# Mutating a nanobody against the flavin reductase RutF

The starting design is a 115-residue nanobody that sits against loops and a helical patch of RutF, a flavin reductase (DIM6/NTAB) family NADH-FMN oxidoreductase from Micromonospora. All structures and binding effects here are computer predictions, not measurements.

Target sequence, possibly a single domain: MNEPPPAPASHQPLRPLWVCRIDAYPWPCADARLHLTAEFRGRTLALTLFLATHYVEALGDLHTIDPELGAPPDSRVLYERFLGWVPVRRHE

Starting binder: QVQLQESGGGLVQPGGSLRLSCAASGSISRFAFLGWYRQPPGKQREWVATIIANGRLLYADSVKGRFAISRDNAKNTVYLQMNDLKPEDTAVYYCNAQNYGLNSWGQGTQVTVSS

In silico complex, binder last:
């Protein structure tokens, strides 16, 4: 069953722009990062894989919508944006 | 350095129309995304509409068919034509320009839809 948009305010990405639908900051925005950290608590590898998938999607999307602004965003800069904030601690 | 200033808000009856303008202090052709967001009273800000640099227009489901976003690069202005306005469209409307880490906001213009 297709539901209307979720009841809680959701800091989800707006494709193909990859900005937050609520605050317009580049996704994952600060609130999205907090939500994802809580949702994936104890499962850092799963979070990393989830974000890596989104990073690949954003690379493709952003490349197709910026032909007049020069080359697509640096893949290293996007990598840091999507993955550089994820904690790499050995325990919980 | 781009500054954005919205205008055209006001009080309108249900079913009425308004056109919002967003004047930029510099060229808007450099921005990958130009758009409108709104913040209803007591609620979180929400996305309304976007023009992407490749010309694609995107609209929130709640405004599709009633609102039309456009731009005039010569005047460095983004517009939001709002038709068939409803009380739930009451909000402060913000213009936004985004270019990969540059995120410029206007100060907002009040739109009130009330009989």
């Amino acid at each position: 069953m297709n539901e209307p948009p979720p009841a809680p305010a959701s800091h989800q990405p707006l494709r193909p722009l990859w900005v937050c639908r609520i605050d317009a900051y580049p996704w994952p925005c600060a609130d999205a990062r907090l939500h994802l950290t809580a949702e994936f608590r104890g499962r850092t590898l799963a979070l990393t894989l989830f974000l890596a998938t989104h990073y690949v999607e954003a690379l493709g999307d952003l490349h197709t919508i910026d032909p007049e602004l020069g080359a697509p965003p640096d893949s290293r800069v996007l990598y840091e944006r999507f993955l550089g904030w994820v904690p790499v601690r050995r325990h919980e | 350095q781009v500054q954005l200033q919205e205008s055209g808000g006001g009080l309108v009856q249900p079913g009425g129309s308004l056109r919002l303008s967003c004047a930029a202090s510099g060229s808007i052709s450099r921005f990958a995304f130009l758009g409108w967001y709104r913040q209803p009273p007591g609620k979180q800000r929400e996305w309304v509409a976007t023009i992407i640099a490749n010309g694609r227009l995107l609209y929130a489901d709640s405004v599709k068919g009633r609102f039309a976003i456009s731009r005039d690069n010569a005047k460095n202005t983004v517009y939001l034509q709002m038709n068939d306005l409803k009380p739930e469209d009451t909000a402060v409307y913000y213009c936004n320009a985004q270019n990969y880490g540059l995120n410029s906001w206007g100060q907002g213009t009040q739109v009130t839809v009330s009989s």

Numbering runs sequentially along each chain, without an antibody scheme. Target residues are always identified as such; all others are the binder's.

In CDR1, F33 lies against target L17, V19 and I65. In CDR2, T50 meets target L17, and I52 meets target P16, L17 and I65. CDR3 sets Q98 on target V19 and N103 on target A24, while Y100 rests on target L62 and P73 and hydrogen-bonds to target D66.

The framework also takes part: Y37 touches target A24, Q44 target I22, and W105 target D23 and A24. W47 lies on target L14 and shares a backbone-to-backbone hydrogen bond with target R21.

Each mutant is built on and compared with the template, the best design so far.

## A53->S + N103->M

Would A53->S + N103->M strengthen the binder's grip? Yes, predicted binding is stronger, and this mutant becomes the template.

A53 has no stable partner, whereas serine meets target L69. Methionine keeps the contact with target A24 and extends to target Y25, whose ring suits a flexible, nonpolar neighbour. N54 also gains a hydrogen bond to the backbone of target T64. Neither mutation can be credited alone.

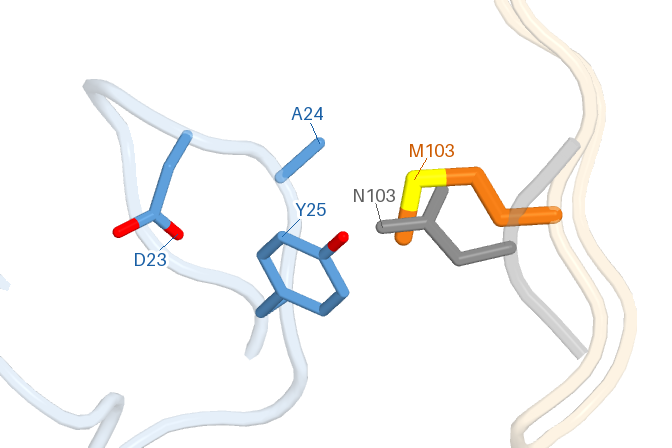
N103->M beside target D23, A24 and Y25, with the old side chain gray, the new one orange and target residues blue. Here and below, any dashes link polar atoms that lie close in one sampled model; the discussion ignores those that don't recur across predictions.

## Q98->N

Does Q98->N help, hurt or make no difference? It is predicted to be neutral, so the template keeps Q98.

Glutamine in the template and asparagine in the mutant both hydrogen-bond to the backbone of target A24. The shorter amide apparently does the same job.

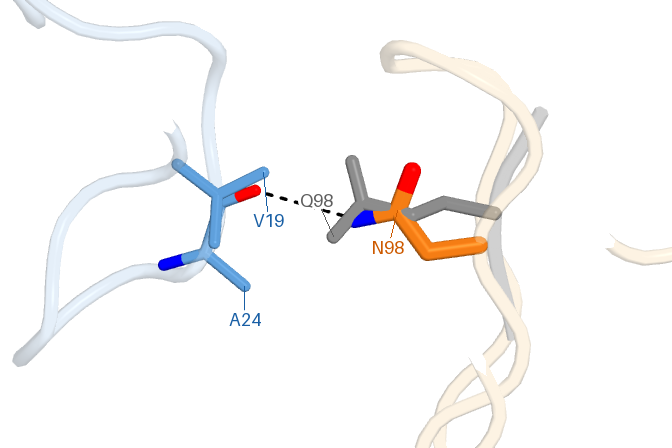
Q98->N with target V19 and A24.

## F33->G

Is the F33->G mutant worse at binding than the template? No, it is predicted to be better, and G33 is carried forward.

The ring's packing against target L17, V19 and I65 shrinks to a light touch on target L17, and T50 loosens from that residue too. However, Y37 gains a hydrogen bond to the backbone of target C20 and settles against target R21 and I22. Removing bulk may let this target loop sit closer to the framework.

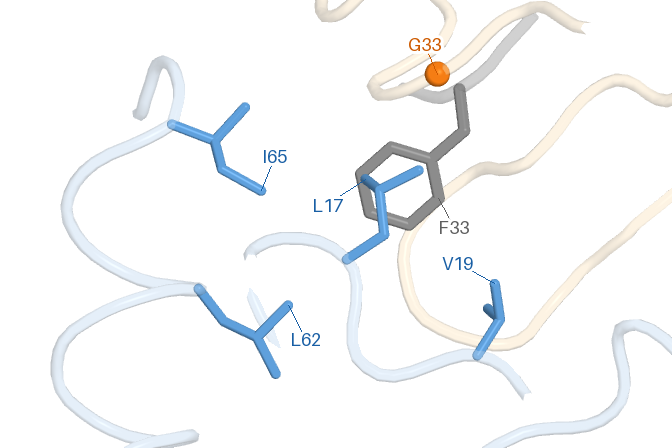
F33->G with target L17, V19, L62 and I65.

## S53->Y

Might the S53->Y mutant bind more poorly? Yes, poorer binding is expected, and S53 stays.

Tyrosine keeps serine's contact with target L69 and adds target I65. N99 and Y100 gain hydrogen bonds to the target backbone at L69 and G70, respectively. These gains do not explain the decline.

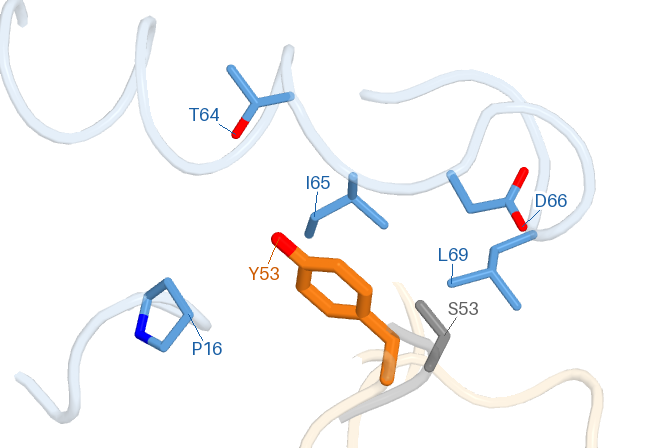
S53->Y with target T64, I65, D66 and L69.

## Q98->Y

What is Q98->Y likely to do to binding? It is predicted to diminish it, so the template stands.

Q98 now lies against target V19 as well as bonding to the backbone of target A24. Tyrosine retains the packing but loses the bond, perhaps because its rigid ring cannot place a polar group where the amide sits.

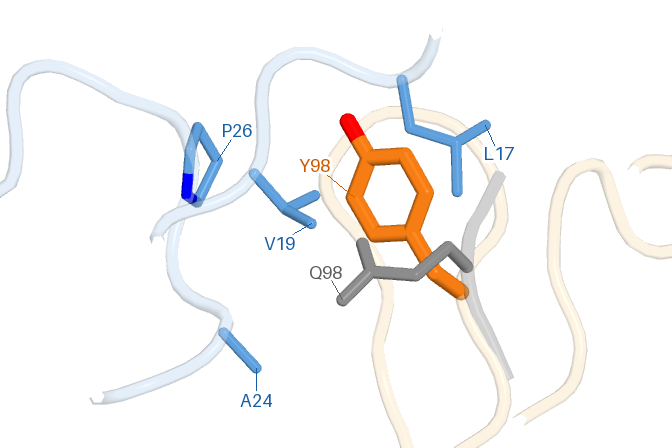
Q98->Y with target L17, V19, A24 and P26.

## S53->D

Would S53->D tighten the grip on the target? No, the modelled grip weakens, and the mutation is dropped.

Aspartate still meets target L69, adds target I65 and D66, and hydrogen-bonds to the latter's backbone. Bringing a negative charge close to acidic target D66 may cost more than these contacts return.

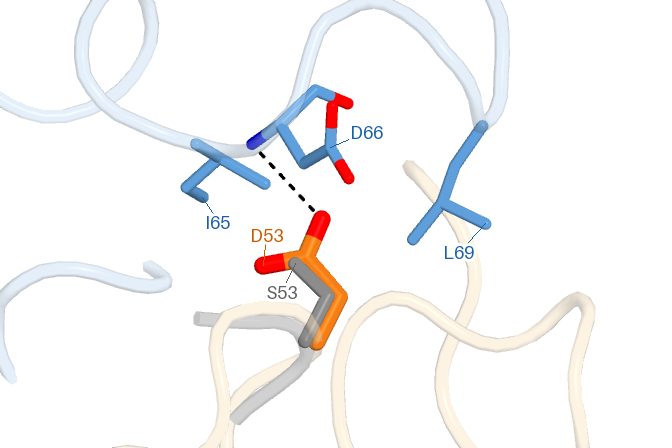
S53->D with target I65, D66 and L69.

## I52->V

Is I52->V helpful, harmful or neutral? The prediction is neutral, and I52 remains.

Isoleucine rests on target P16 and L17, while valine rests on target P16 and I65. Exchanging one nonpolar partner for another seems an even trade.

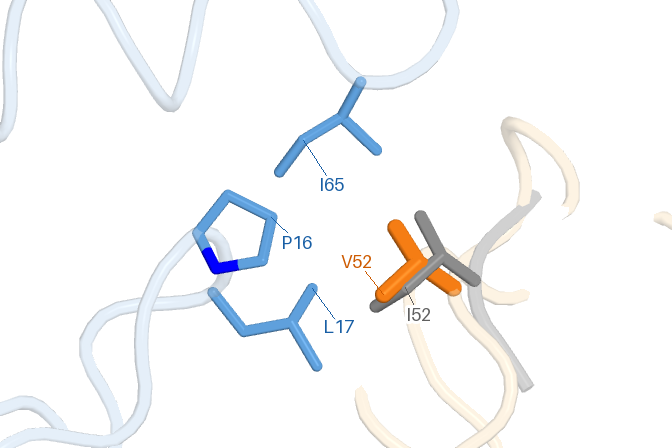
I52->V with target P16, L17 and I65.

## L58->H + Y100->L

Does L58->H + Y100->L bind less well than the template? Yes, it is computed to be worse, and neither mutation is kept.

L58 brushes target L14, R15 and P16, while histidine settles on the proline. At position 100, leucine gives up tyrosine's contacts with target L62, P72 and P73 for target G70. Y37 also loses target I22. Aromatic rings pack well on prolines, so losing the ring is a plausible cause, though its effect is not isolated.

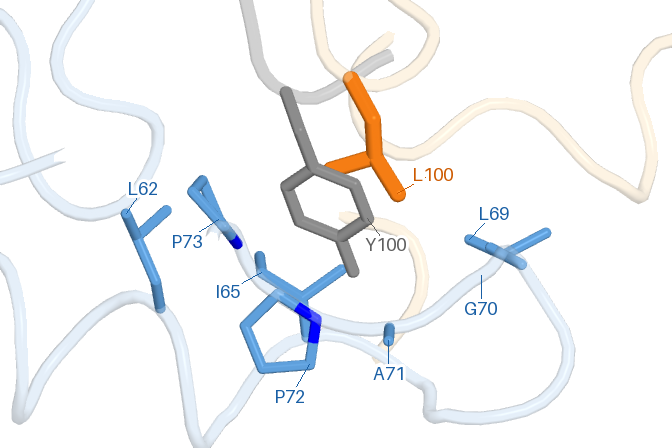
Y100->L with target L62, G70, P72 and P73.

## R56->G

Should R56->G be expected to weaken binding? No, predicted binding is similar, and the template is unchanged.

Arginine only grazes target P16, and glycine has no lasting contact. This side chain appears to contribute little.

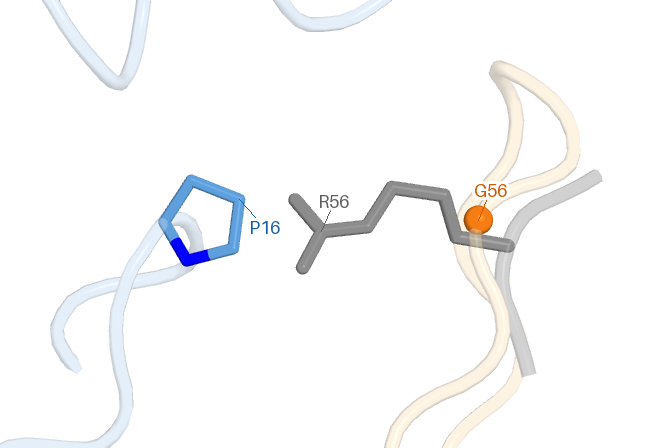
R56->G with target P16.

## G33->V

How is G33->V likely to affect binding? A large loss is predicted, so G33 stays.

Valine presses on target L17, which glycine only skims. Y37 loses its bond to the backbone of target C20, and Q98 leaves target V19. New contacts from R56, N99 and Y100 to target P16, L69 and G70, respectively, do not compensate. The branched side chain may wedge the target loop out of position.

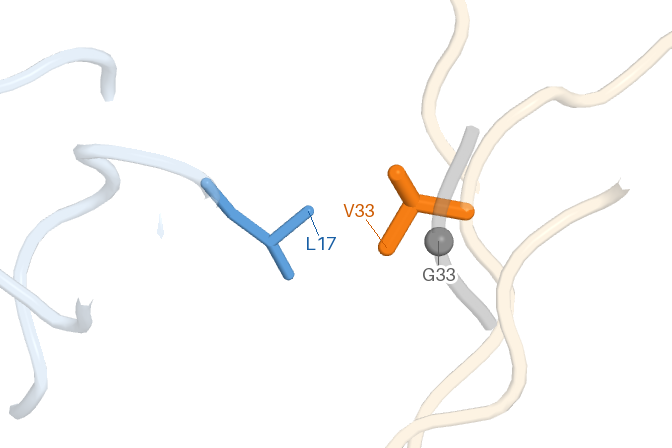
G33->V with target L17.

## A32->L + Q98->N

Would A32->L + Q98->N give a firmer hold? No, predicted binding stays roughly level, and neither mutation is adopted.

Leucine firms up alanine's faint contacts with target L17 and I65 and reaches target L69. S53 gains a hydrogen bond to target D66, and N54 to the backbone of target I65. Meanwhile, asparagine lacks glutamine's bond to target A24 and only brushes target L17 and V19, and M103 loses target Y25. Gains and losses may cancel.

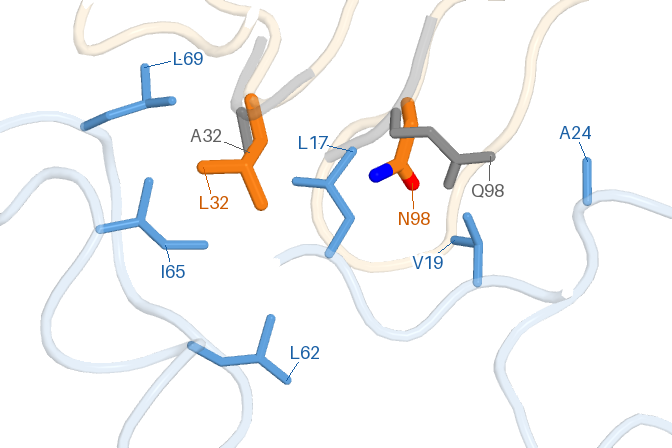
A32->L + Q98->N with target L17, V19, A24, I65 and L69.

## Q98->K

Does Q98->K help, hurt or leave binding alone? It hurts badly in the prediction, and Q98 is retained.

Lysine lies against target L17 and V19 but lacks glutamine's hydrogen bond to target A24. Placing a charge among nonpolar side chains probably adds to that loss.

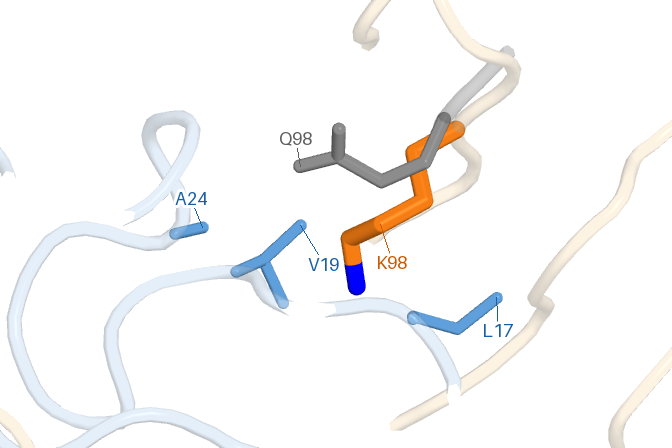
Q98->K with target L17, V19 and A24.

## G33->S + G101->R

Is G33->S + G101->R a poorer binder than the template? Yes, it is predicted to be worse and is set aside.

G101 lightly touches target P26, while arginine finds no steady partner. Serine bears on target L17, and, as with valine, Y37 loses its bond to target C20 and Q98 its packing on target V19. The repetition suggests that even serine crowds position 33, although arginine may share the blame.

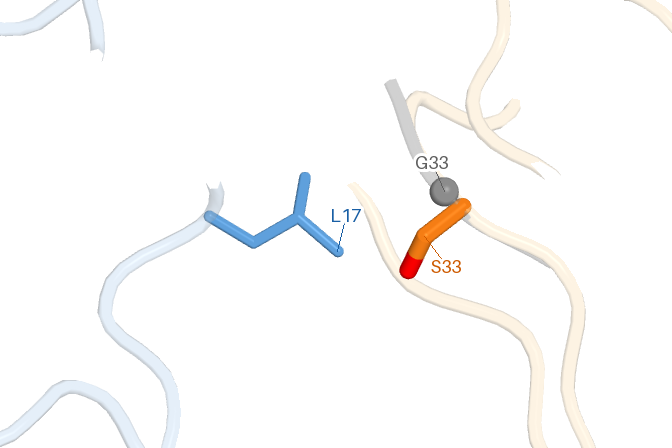
G33->S with target L17.

## R30->H

Might R30->H make binding poorer? No, similar binding is expected, and R30 stays.

Both side chains make only glancing contact with target L69, so this position seems peripheral.

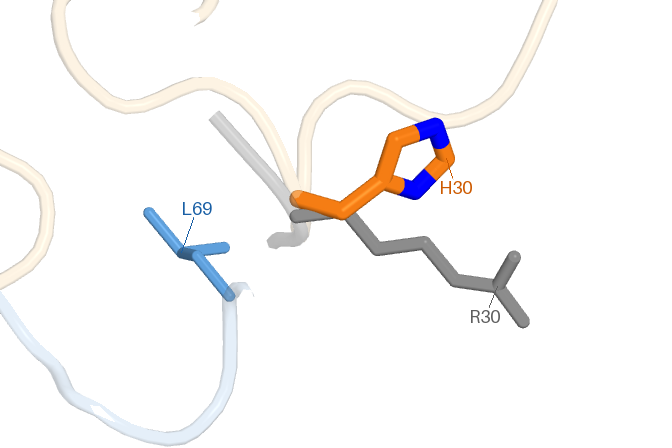
R30->H with target L69.

## L58->F + Y100->H

What is L58->F + Y100->H likely to do? It sharply reduces predicted binding and is discarded.

Phenylalanine rests on target P16, which leucine only brushes. Histidine keeps target P72 but loses target L62 and P73. Its smaller, more polar ring may cover this patch poorly, though the two mutations cannot be judged separately.

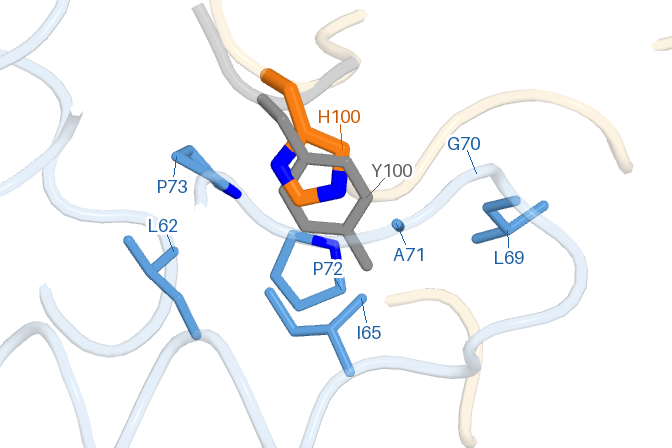
Y100->H with target L62, P72 and P73.

## Q98->L + Y100->L

Would Q98->L + Y100->L strengthen the grip? No, the computed grip is far weaker, and the template stands.

L98 meets target L17 and V19, but its side chain cannot hydrogen-bond to target A24. L100 touches target G70 and P72, leaving target L62 and P73. Either loss could matter.

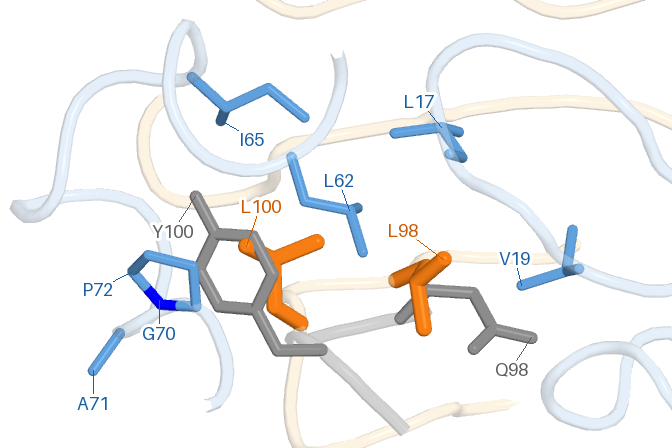
Q98->L + Y100->L with target L17, V19, L62, G70 and P72.

## I52->K + Y100->W

How does I52->K + Y100->W rate: helpful, harmful or neutral? It is predicted to be very harmful and is not kept.

In the template, I52 covers target P16 and L17, and Y100 covers target L62, P72 and P73. The mutant cannot be placed reliably on the target, so its contacts offer no explanation. Lysine's charge and tryptophan's bulk are both possible causes.

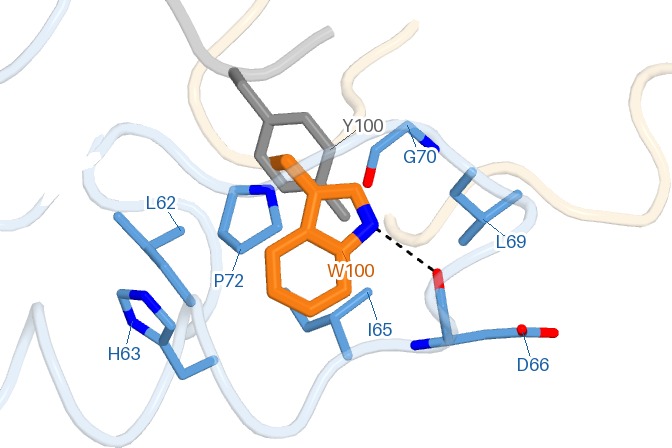
Y100->W with target L62, I65, D66 and P72.

## T50->F + N96->A

Does T50->F + N96->A bind worse than the template? Yes, it is predicted to be far worse, and both mutations are dropped.

Phenylalanine presses against target L14 and L17, which threonine only grazes. Alanine loses asparagine's slight contact with target A24, and Q98 loses its bond to that residue. Added bulk may displace the loop, or N96 may help position Q98.

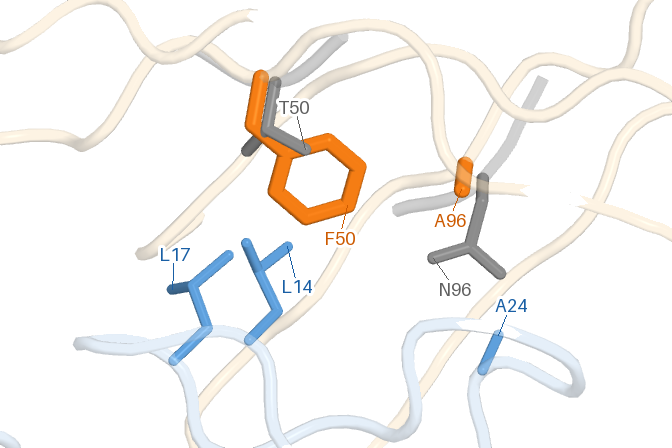
T50->F + N96->A with target L14, L17 and A24.

## What this target wants from a binder

The best design overall carries F33->G + A53->S + N103->M. It is predicted to bind far better than the start, with moderate confidence in its modelled interface.

Final binder: QVQLQESGGGLVQPGGSLRLSCAASGSISRFAGLGWYRQPPGKQREWVATIISNGRLLYADSVKGRFAISRDNAKNTVYLQMNDLKPEDTAVYYCNAQNYGLMSWGQGTQVTVSS

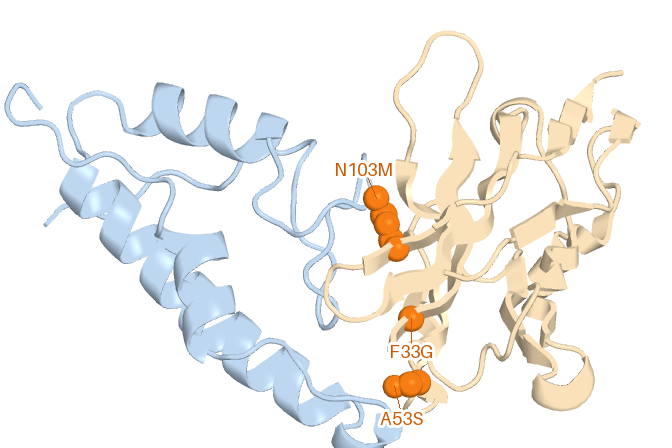
The final complex, with the target pale blue, the binder pale orange and side chains that differ from the start as orange spheres.

The predictions favor a binder that leaves room for the target's L14 to Y25 stretch to lie against framework residues Y37, Q44, W47 and W105. Glycine does best among the residues tried at position 33, apparently by letting Y37 bond to the backbone of target C20.

They also favor an amide at 98 within reach of the backbone of target A24, isoleucine or valine at 52 beside target P16, and serine at 53 against target L69. Methionine at 103 suits target A24 and Y25, and tyrosine at 100 spans target L62, P72 and P73, although the evidence for both comes only from paired mutations.

The predictions disfavor bulk at 33, tyrosine or aspartate at 53, and tyrosine or lysine at 98. Paired mutations also suggest caution with charge at 52, bulk at 50 and replacement of Y100. Extra contacts alone are a poor guide: how the target loop sits appears to matter more.